The starting design was a helical minibinder of 63 residues, modelled against a carboxypeptidase regulatory-like domain-containing protein from Planctomycetota. Nothing was measured: the structures and effects described here all came from structure prediction.

Target sequence: MHKYCSLLLVAAMLLISGCGEAPNRKATFPVKGKITVDGQAPGSAIRIECVPVAGLDAKDPTVSGTECDPEGNFQISTYQQGDGVPPGDYVLTFTWQEFNLMSRQYTGKDKLNGRYADPQSPTAQKISVKAGEPTDLGVVALTTK

Starting design: SLEFVIDLFKQNFNPDHSEFRIQLLFRYINQYAKSLSPEERRRLKRYVRRRASRYADKYLKIQ

Folding the sequences together gives this model.
């Protein structure tokens, strides 16, 4: 019965046509926190970047970062929303663009005055992401002064 | 190398990411592209524009 061999081949071909599912993604693990600025919710998005201490991975480079919500809550994303960060050591940077009421646009100036934008700062917040463990940073208290 | 910058784009580009997350990827691409030759920059620009033209027009800053 040669017809069943053809049907099996077609079915097998359909099963392997998953070009949207890349198998080479690194495992990621949750990283979350809540930002306050001068003890209060920020009320608008603060941008968070994870800067790898060792630099980008030469084989599987990844870029991790997110925005907080108005209450300051954030979950870091790498490949898709909220999926976390690959294992490694990172420095967090925070950037908060000022909103210009006259132009109704962000002016590009950081309301944090660059205090948290330099990953080389000796006081920059460092995190260590470990495989199999979520990371909850708790309250991340930033100041404008 | 050109191969590294292409891999950086390929592994990290997701059109369903937020605008900031996509912008962040392009900041790294622009930084690493500075070390490429003019021929390599043209090839990178062509590769990225073919796959993400709207974002390349907005965020890719190479000659």
């Amino acid at each position: 019965m040669h017809k069943y061999c053809s049907l099996l081949l077609v079915a097998a071909m359909l099963l392997i046509s998953g070009c949207g599912e890349a198998p080479n993604r690194k495992a990621t693990f949750p990283v979350k926190g809540k930002i306050t600025v001068d003890g209060q919710a920020p009320g608008s998005a603060i941008r968070i970047e994870c800067v790898p201490v060792a630099g980008l991975d030469a084989k599987d480079p990844t870029v991790s970062g997110t925005e907080c919500d108005p209450e300051g809550n954030f979950q870091i994303s790498t490949y898709q929303q909220g999926d976390g960060v690959p294992p490694g050591d990172y420095v967090l940077t925070f950037t908060w663009q000022e909103f210009n009421l006259m132009s109704r646009q962000y002016t590009g100036k950081d309301k944090l005055n660059g205090r948290y934008a330099d990953p080389q700062s000796p006081t920059a917040q460092k995190i260590s992401v470990k495989a199999g463990e979520p990371t909850d940073l708790g309250v991340v208290a930033l100041t404008t002064k | 190398s050109l191969e590294f910058v292409i891999d950086l784009f390929k592994q990290n580009f997701n059109p369903d990411h937020s605008e900031f997350r996509i912008q962040l990827l392009f900041r790294y691409i622009n930084q690493y592209a500075k070390s490429l030759s003019p021929e390599e920059r043209r090839r990178l620009k062509r590769y990225v524009r073919r796959r993400a033209s709207r974002y390349a027009d907005k965020y890719l800053k190479i000659q």

The binder met the target with two helices and the loop between them. On helix 1, F4 and L8 rested on the target loop bearing L56 and P61, while N12 hydrogen-bonded to the backbone of target P61 and V63. The binder's loop residues N14 and H17 bonded to the backbone of target Y79. Helix 2 placed F20, L24 and R27 against the target's strands, R21 against the backbone of target V63 and T78, and Y28 and Y32 against target L56. Each step made one mutation in the binder's best design so far.

The first step, L25->A, shortened a helix 2 leucine that only grazed target V63. In this variant, binding was predicted to be about as strong as in the starting design, which was retained. The alanine made no lasting contact with the target, suggesting that the leucine had contributed little.

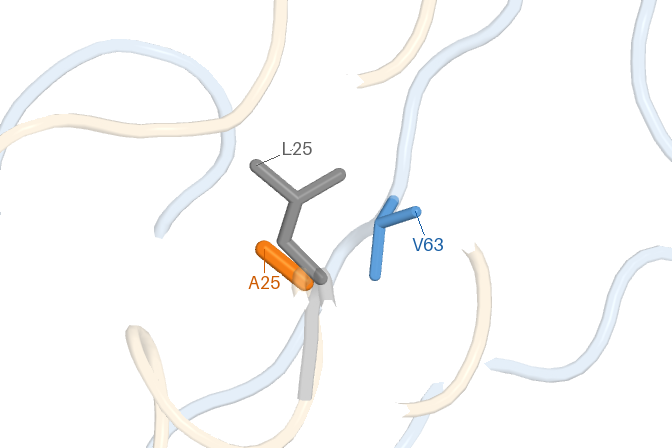
L25->A beside target V63, with the old side chain in gray, the new one in orange and the target in blue. Each close-up shows one of several predicted models, with close polar atoms joined by dashes; only those that persist from model to model count as bonds in the text.

The next step, F4->N, replaced the helix 1 ring that lay against target L56, A58 and P61. The predicted affinity declined. Asparagine lost target L56 and P61 and only brushed A58, so a small polar side chain probably left this nonpolar patch uncovered.

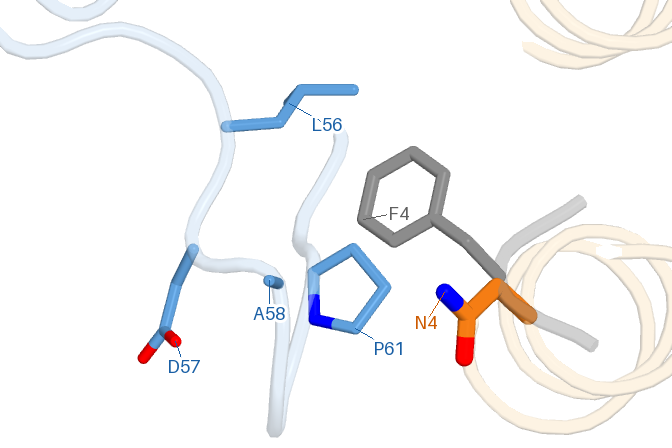
F4->N with target L56, D57, A58 and P61.

L25->I put a branched isomer in place of the leucine at the edge of target V63. With it installed, the design was expected to be an equivalent binder, and it was not adopted. Isoleucine settled against target V63, but the binder's R21 lost its packing there, so the gain may have been offset.

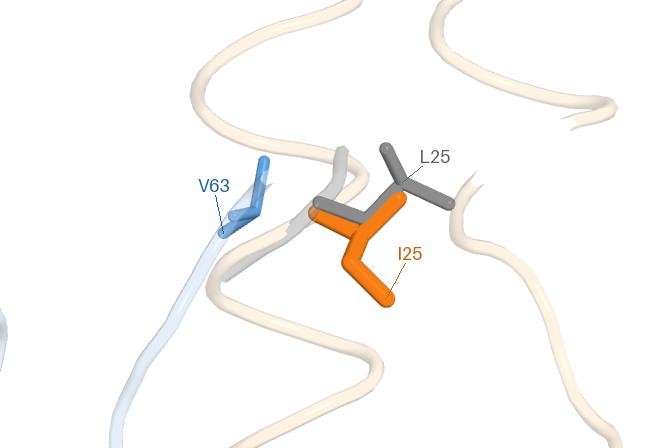
L25->I with target V63.

Y28->R exchanged a helix 2 tyrosine that hydrogen-bonded to target E49 and lay against L56 and V63. Set against the best design so far, its modelled binding was far inferior. Arginine formed a salt bridge with target E49 and kept V63, but lost L56. The binder's L8 also lost that leucine, and its R27 came close to the like-charged target R47. The new ion pair apparently could not make up for poorer nonpolar packing and possible repulsion.

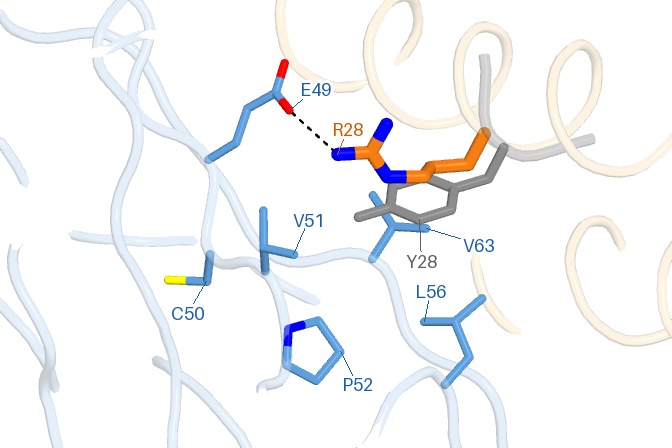
Y28->R with target E49, L56, V63 and nearby residues.

L25->F introduced an aromatic ring where leucine had skimmed target V63. The variant was predicted to bind worse. The ring touched target V63 no more than leucine had, while the binder's distant K58 moved near the positive target R104. The bulk may have shifted the binder slightly, though the contacts gave no clear cause.

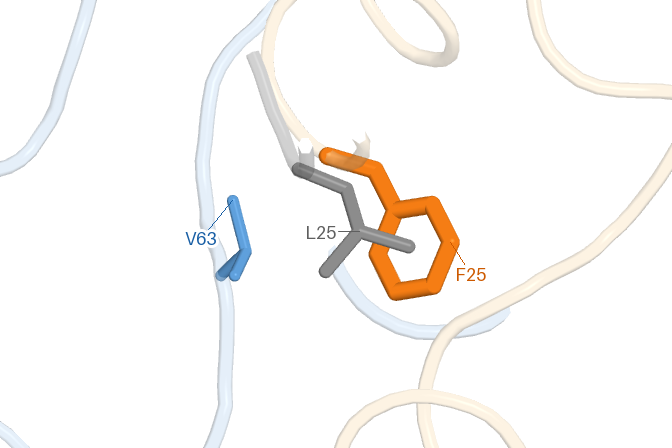
L25->F with target V63.

L24->K placed a charge on helix 2 where leucine had nestled against target E49 and V63. In this variant, computed binding was weaker than in the best design so far. Lysine kept both contacts, added a salt bridge with target E49 and bonded to the backbone of target C50 and S64. The cost of stripping water from a charged group in a sheltered site probably outweighed these bonds.

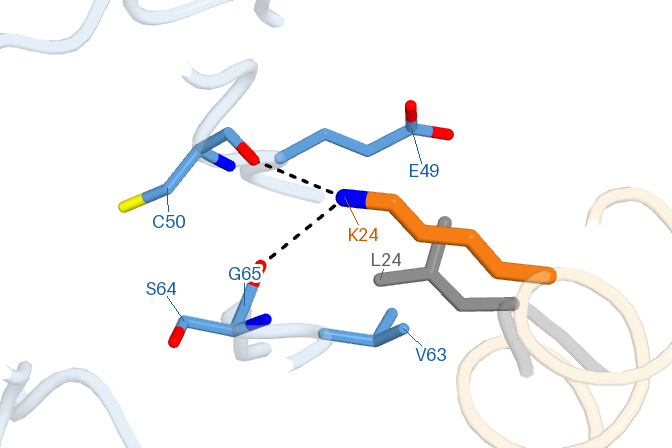
L24->K with target E49, C50, V63, S64 and G65.

Y32->L removed a helix 2 ring that leaned on target L56. The predicted affinity held steady, and the tyrosine was kept. The leucine hardly reached target L56, and the binder's L8 lost touch with it too. Position 32 therefore seemed peripheral, perhaps because the binder's F4 and Y28 still covered that residue.

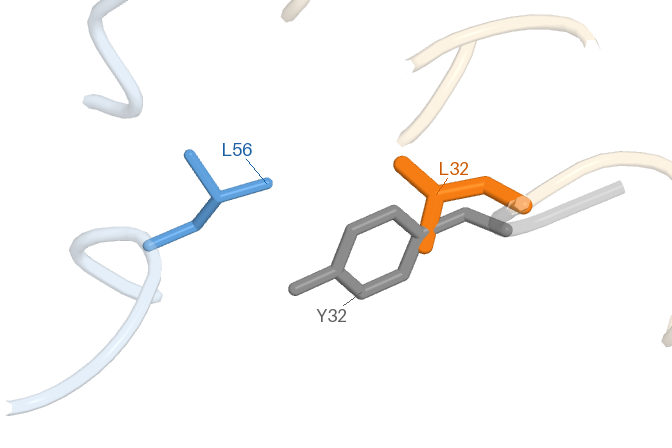
Y32->L with target L56.

H17->Y enlarged a loop histidine that bonded to the backbone of target Y79 and lay against Y79 and Q80. With tyrosine installed, the design was expected to be an inferior binder. The new residue bonded to the backbone of target T78, Y79 and Q80, but no longer packed against Q80. The larger ring may have fitted this loop less well despite its extra hydrogen bonds.

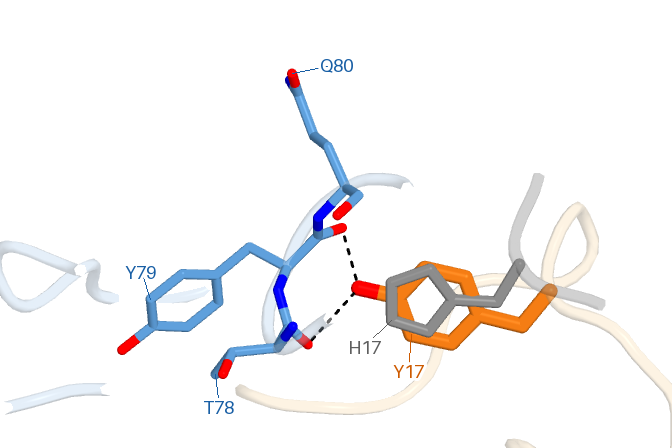
H17->Y with target T78, Y79 and Q80.

F13->Y added a hydroxyl to a loop phenylalanine that had no persistent contact with the target. Its modelled binding was superior to that of the best design so far, and the mutation was carried forward. The tyrosine also stayed clear of the target, although the binder's R21 shifted its packing from target V63 to G65 and bonded to the backbone there. Any benefit was presumably indirect, perhaps through the shape of the binder's loop.

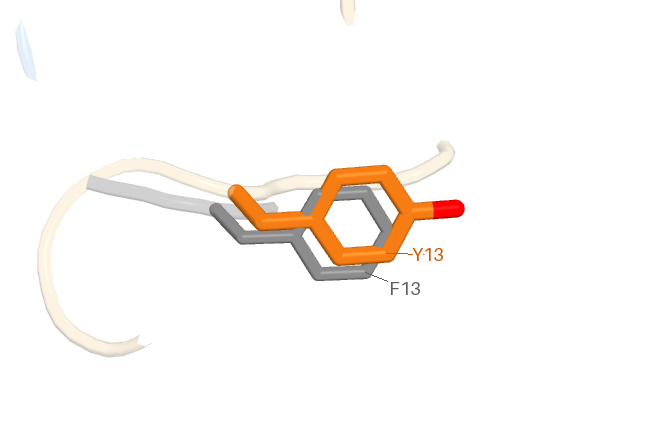
F13->Y, with no target residue close enough to be drawn.

Y28->F took the hydroxyl from the tyrosine resting on target L56 and V63. The variant was predicted to bind worse. Phenylalanine kept both contacts, while the binder's R21 left target G65. A lost bond to target E49 would be an obvious explanation, but that bond, present at the start, was not seen in the F13->Y design either. The ring alone seemed insufficient, for reasons the contacts did not settle.

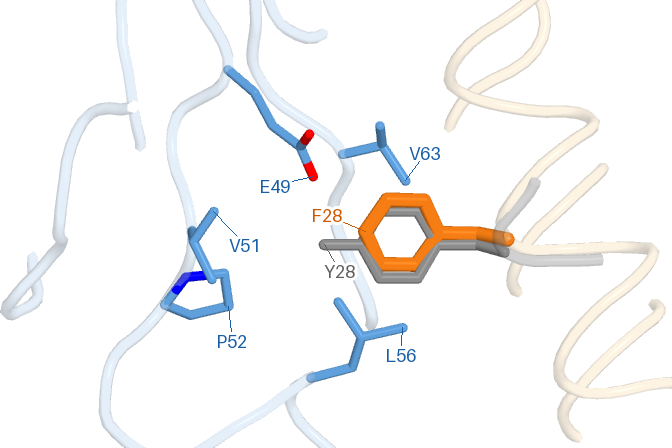
Y28->F with target E49, V51, P52, L56 and V63.

L8->H put an imidazole in place of the helix 1 leucine lying on target L56 and P61. In this variant, predicted binding was far weaker than in the best design so far. The binder could not be placed on the target with confidence, so no new contacts could be assigned. A polar ring was probably a poor match for this close nonpolar packing.

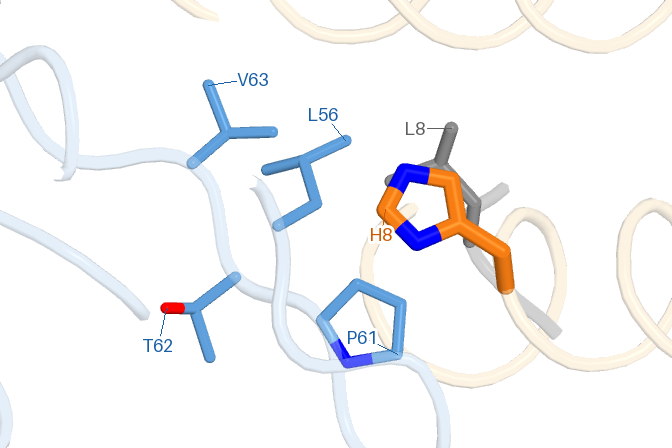
L8->H with target L56, P61, T62 and V63.

D57->Q neutralized an aspartate on the binder's helix 4 that had no regular partner on the target. The computed affinity was essentially unchanged, and the mutation was not kept. Glutamine found no partner either, as would be expected of a position outside the interface.

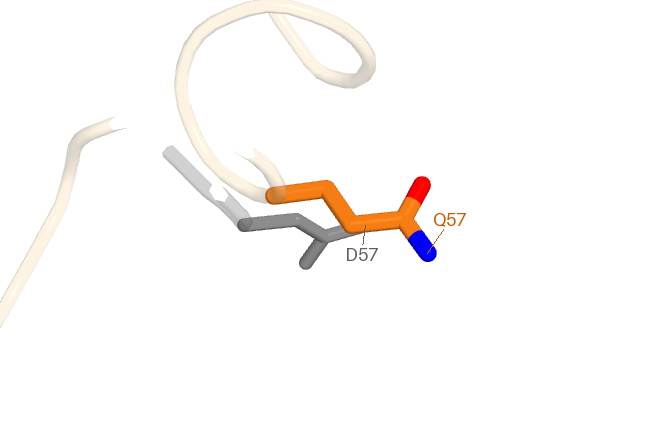
D57->Q in the binder, with no target residue close enough to be drawn.

L8->V trimmed the leucine that sat against target L56 and P61. With valine installed, the design was expected to be an equivalent binder, and leucine remained. Valine preserved both contacts. Together with the histidine result, this suggested that nonpolar character mattered more here than exact length.

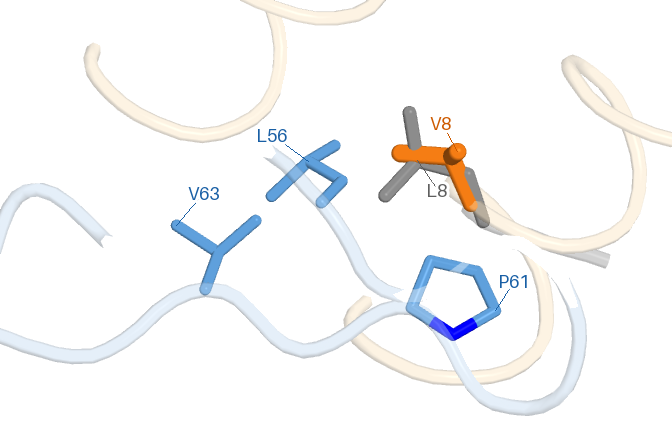
L8->V with target L56, P61 and V63.

D7->R reversed the charge of a helix 1 aspartate that made no lasting target contact. Compared with the best design so far, its modelled binding was superior, and it was carried forward with F13->Y. Arginine hydrogen-bonded to the backbone of target A58 and K59. Its length and donor groups probably let it reach carbonyl oxygens that aspartate could not use, securing the loop already held by the binder's F4 and L8.

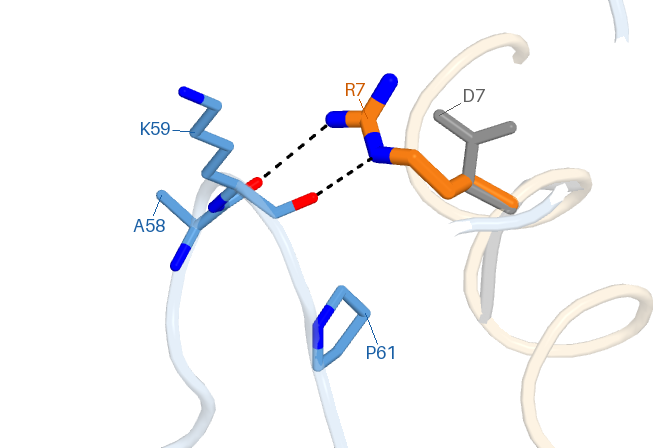
D7->R with target A58, K59 and P61.

R54->K altered a helix 4 arginine that lay near the like-charged target R104. The variant was predicted to bind about equally well and was set aside. Lysine had no steady contact with the target, so the close approach of the two charges had apparently cost little.

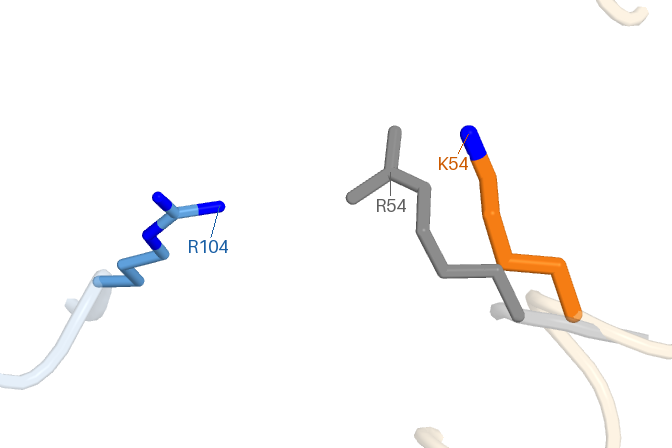
R54->K with target R104.

F4->L substituted an aliphatic side chain for the ring covering target L56, A58 and P61. In this variant, computed binding was weaker than in the best design so far. Leucine kept target A58 and P61 but, like asparagine, lost L56. Being nonpolar was apparently not enough without the size to span the patch.

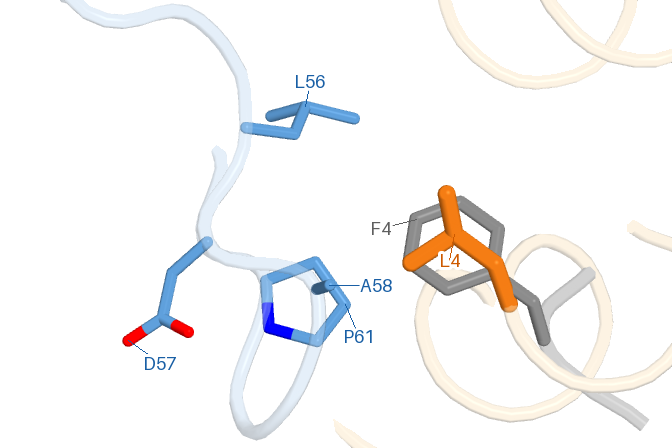
F4->L with target L56, D57, A58 and P61.

F4->W offered a larger ring to the same three target residues. The predicted affinity held steady, and phenylalanine stayed. Tryptophan kept all three contacts and added hydrogen bonds to the backbone of target D57 and A58. Covering the patch seemed to be what counted, since the extra bonds brought no evident gain.

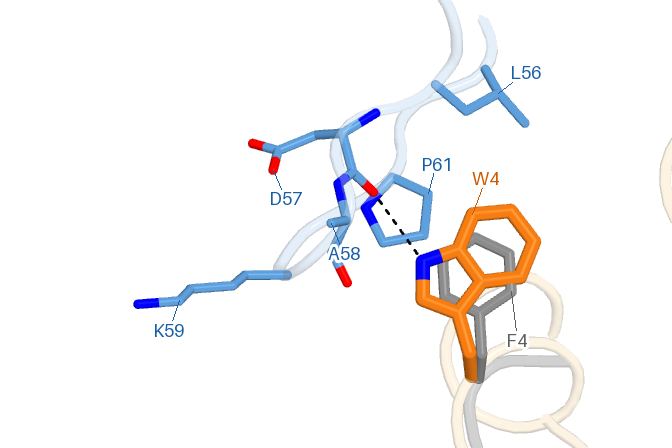
F4->W with target L56, D57, A58, K59 and P61.

R21->E reversed the charge of a helix 2 arginine that by now bonded to the backbone of target V63, G65, S77 and T78 and lay against G65 and S77. With glutamate installed, the design was expected to be an equivalent binder, and it was not adopted. Glutamate kept only the contacts with target G65, while the binder's H17 gained target T78 and Q80. The arginine's bonds thus appeared to be dispensable, or readily replaced.

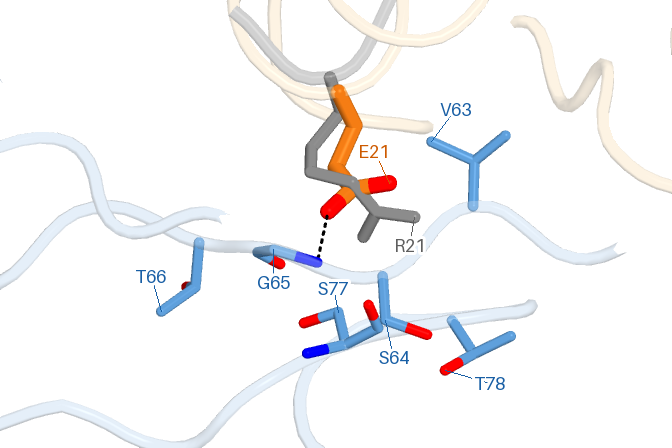
R21->E with target V63, S64, G65, T66, S77 and T78.

R21->M exchanged that arginine, with its backbone bonds and packing around target G65 and S77, for an uncharged chain. Its modelled binding was superior to that of the best design so far, and the mutation was kept. Methionine lay along target V63, S64 and G65, and the binder's H17 moved its backbone bond from target Y79 to T78. Since H17 had also reached T78 in the glutamate variant, the likelier source of the gain was a flexible, nonpolar side chain filling the site without burying a charge.

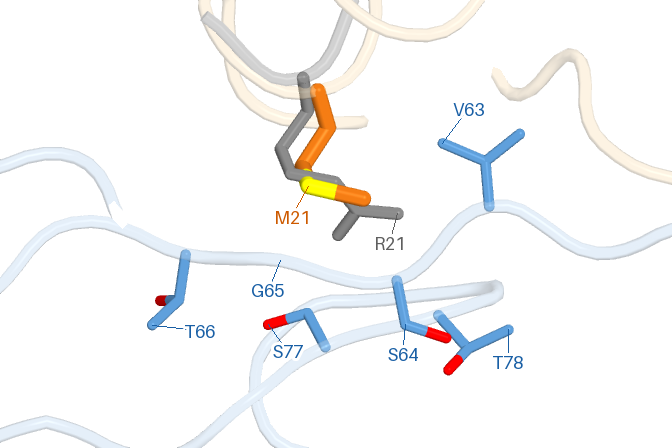
R21->M with target V63, S64, G65, T66, S77 and T78.

The best design overall combined D7->R, F13->Y and R21->M. It was predicted to bind far better than the starting design, with a confidently modelled interface.

Final design: SLEFVIRLFKQNYNPDHSEFMIQLLFRYINQYAKSLSPEERRRLKRYVRRRASRYADKYLKIQ

In this model the binder's R7 retained its backbone bond to target A58, and its Y28 again bonded to target E49. At the margins, binder K10 paired with target E21, binder Q11 met target P23 and D60, and binder K58 reached target S103 to Q105.

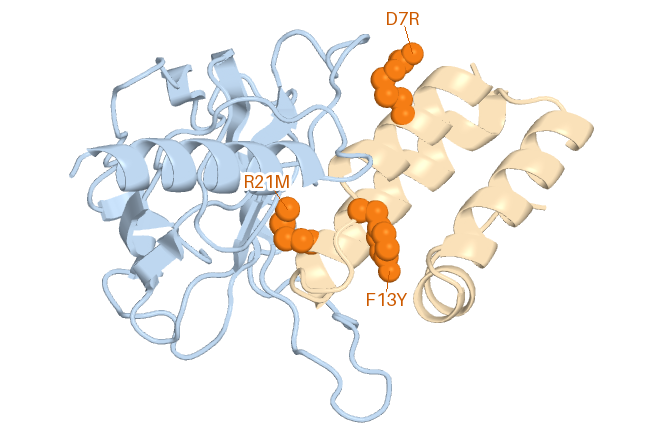
The final complex, with the target in pale blue, the binder in pale orange and the side chains that differ from the start as orange spheres.

Overall, the predictions favored nonpolar cover for target L56, P61 and V63. In the binder, this meant a large aromatic residue at position 4, leucine or valine at 8, methionine at 21, leucine at 24 and tyrosine specifically at 28. Around that core they favored arginine at binder position 7 to reach the target backbone, histidine over tyrosine at 17 and, less explicably, tyrosine at 13. The binder's N12, N14, F20 and R27 kept contacts from start to finish but were not varied. Binder positions 32, 54 and 57 tolerated the substitutions tried, and 25 accepted alanine or isoleucine. The predictions disfavored smaller side chains at 4, histidine at 8, phenylalanine at 25 or 28, and positive charges at 24 or 28, even when these formed a salt bridge with target E49.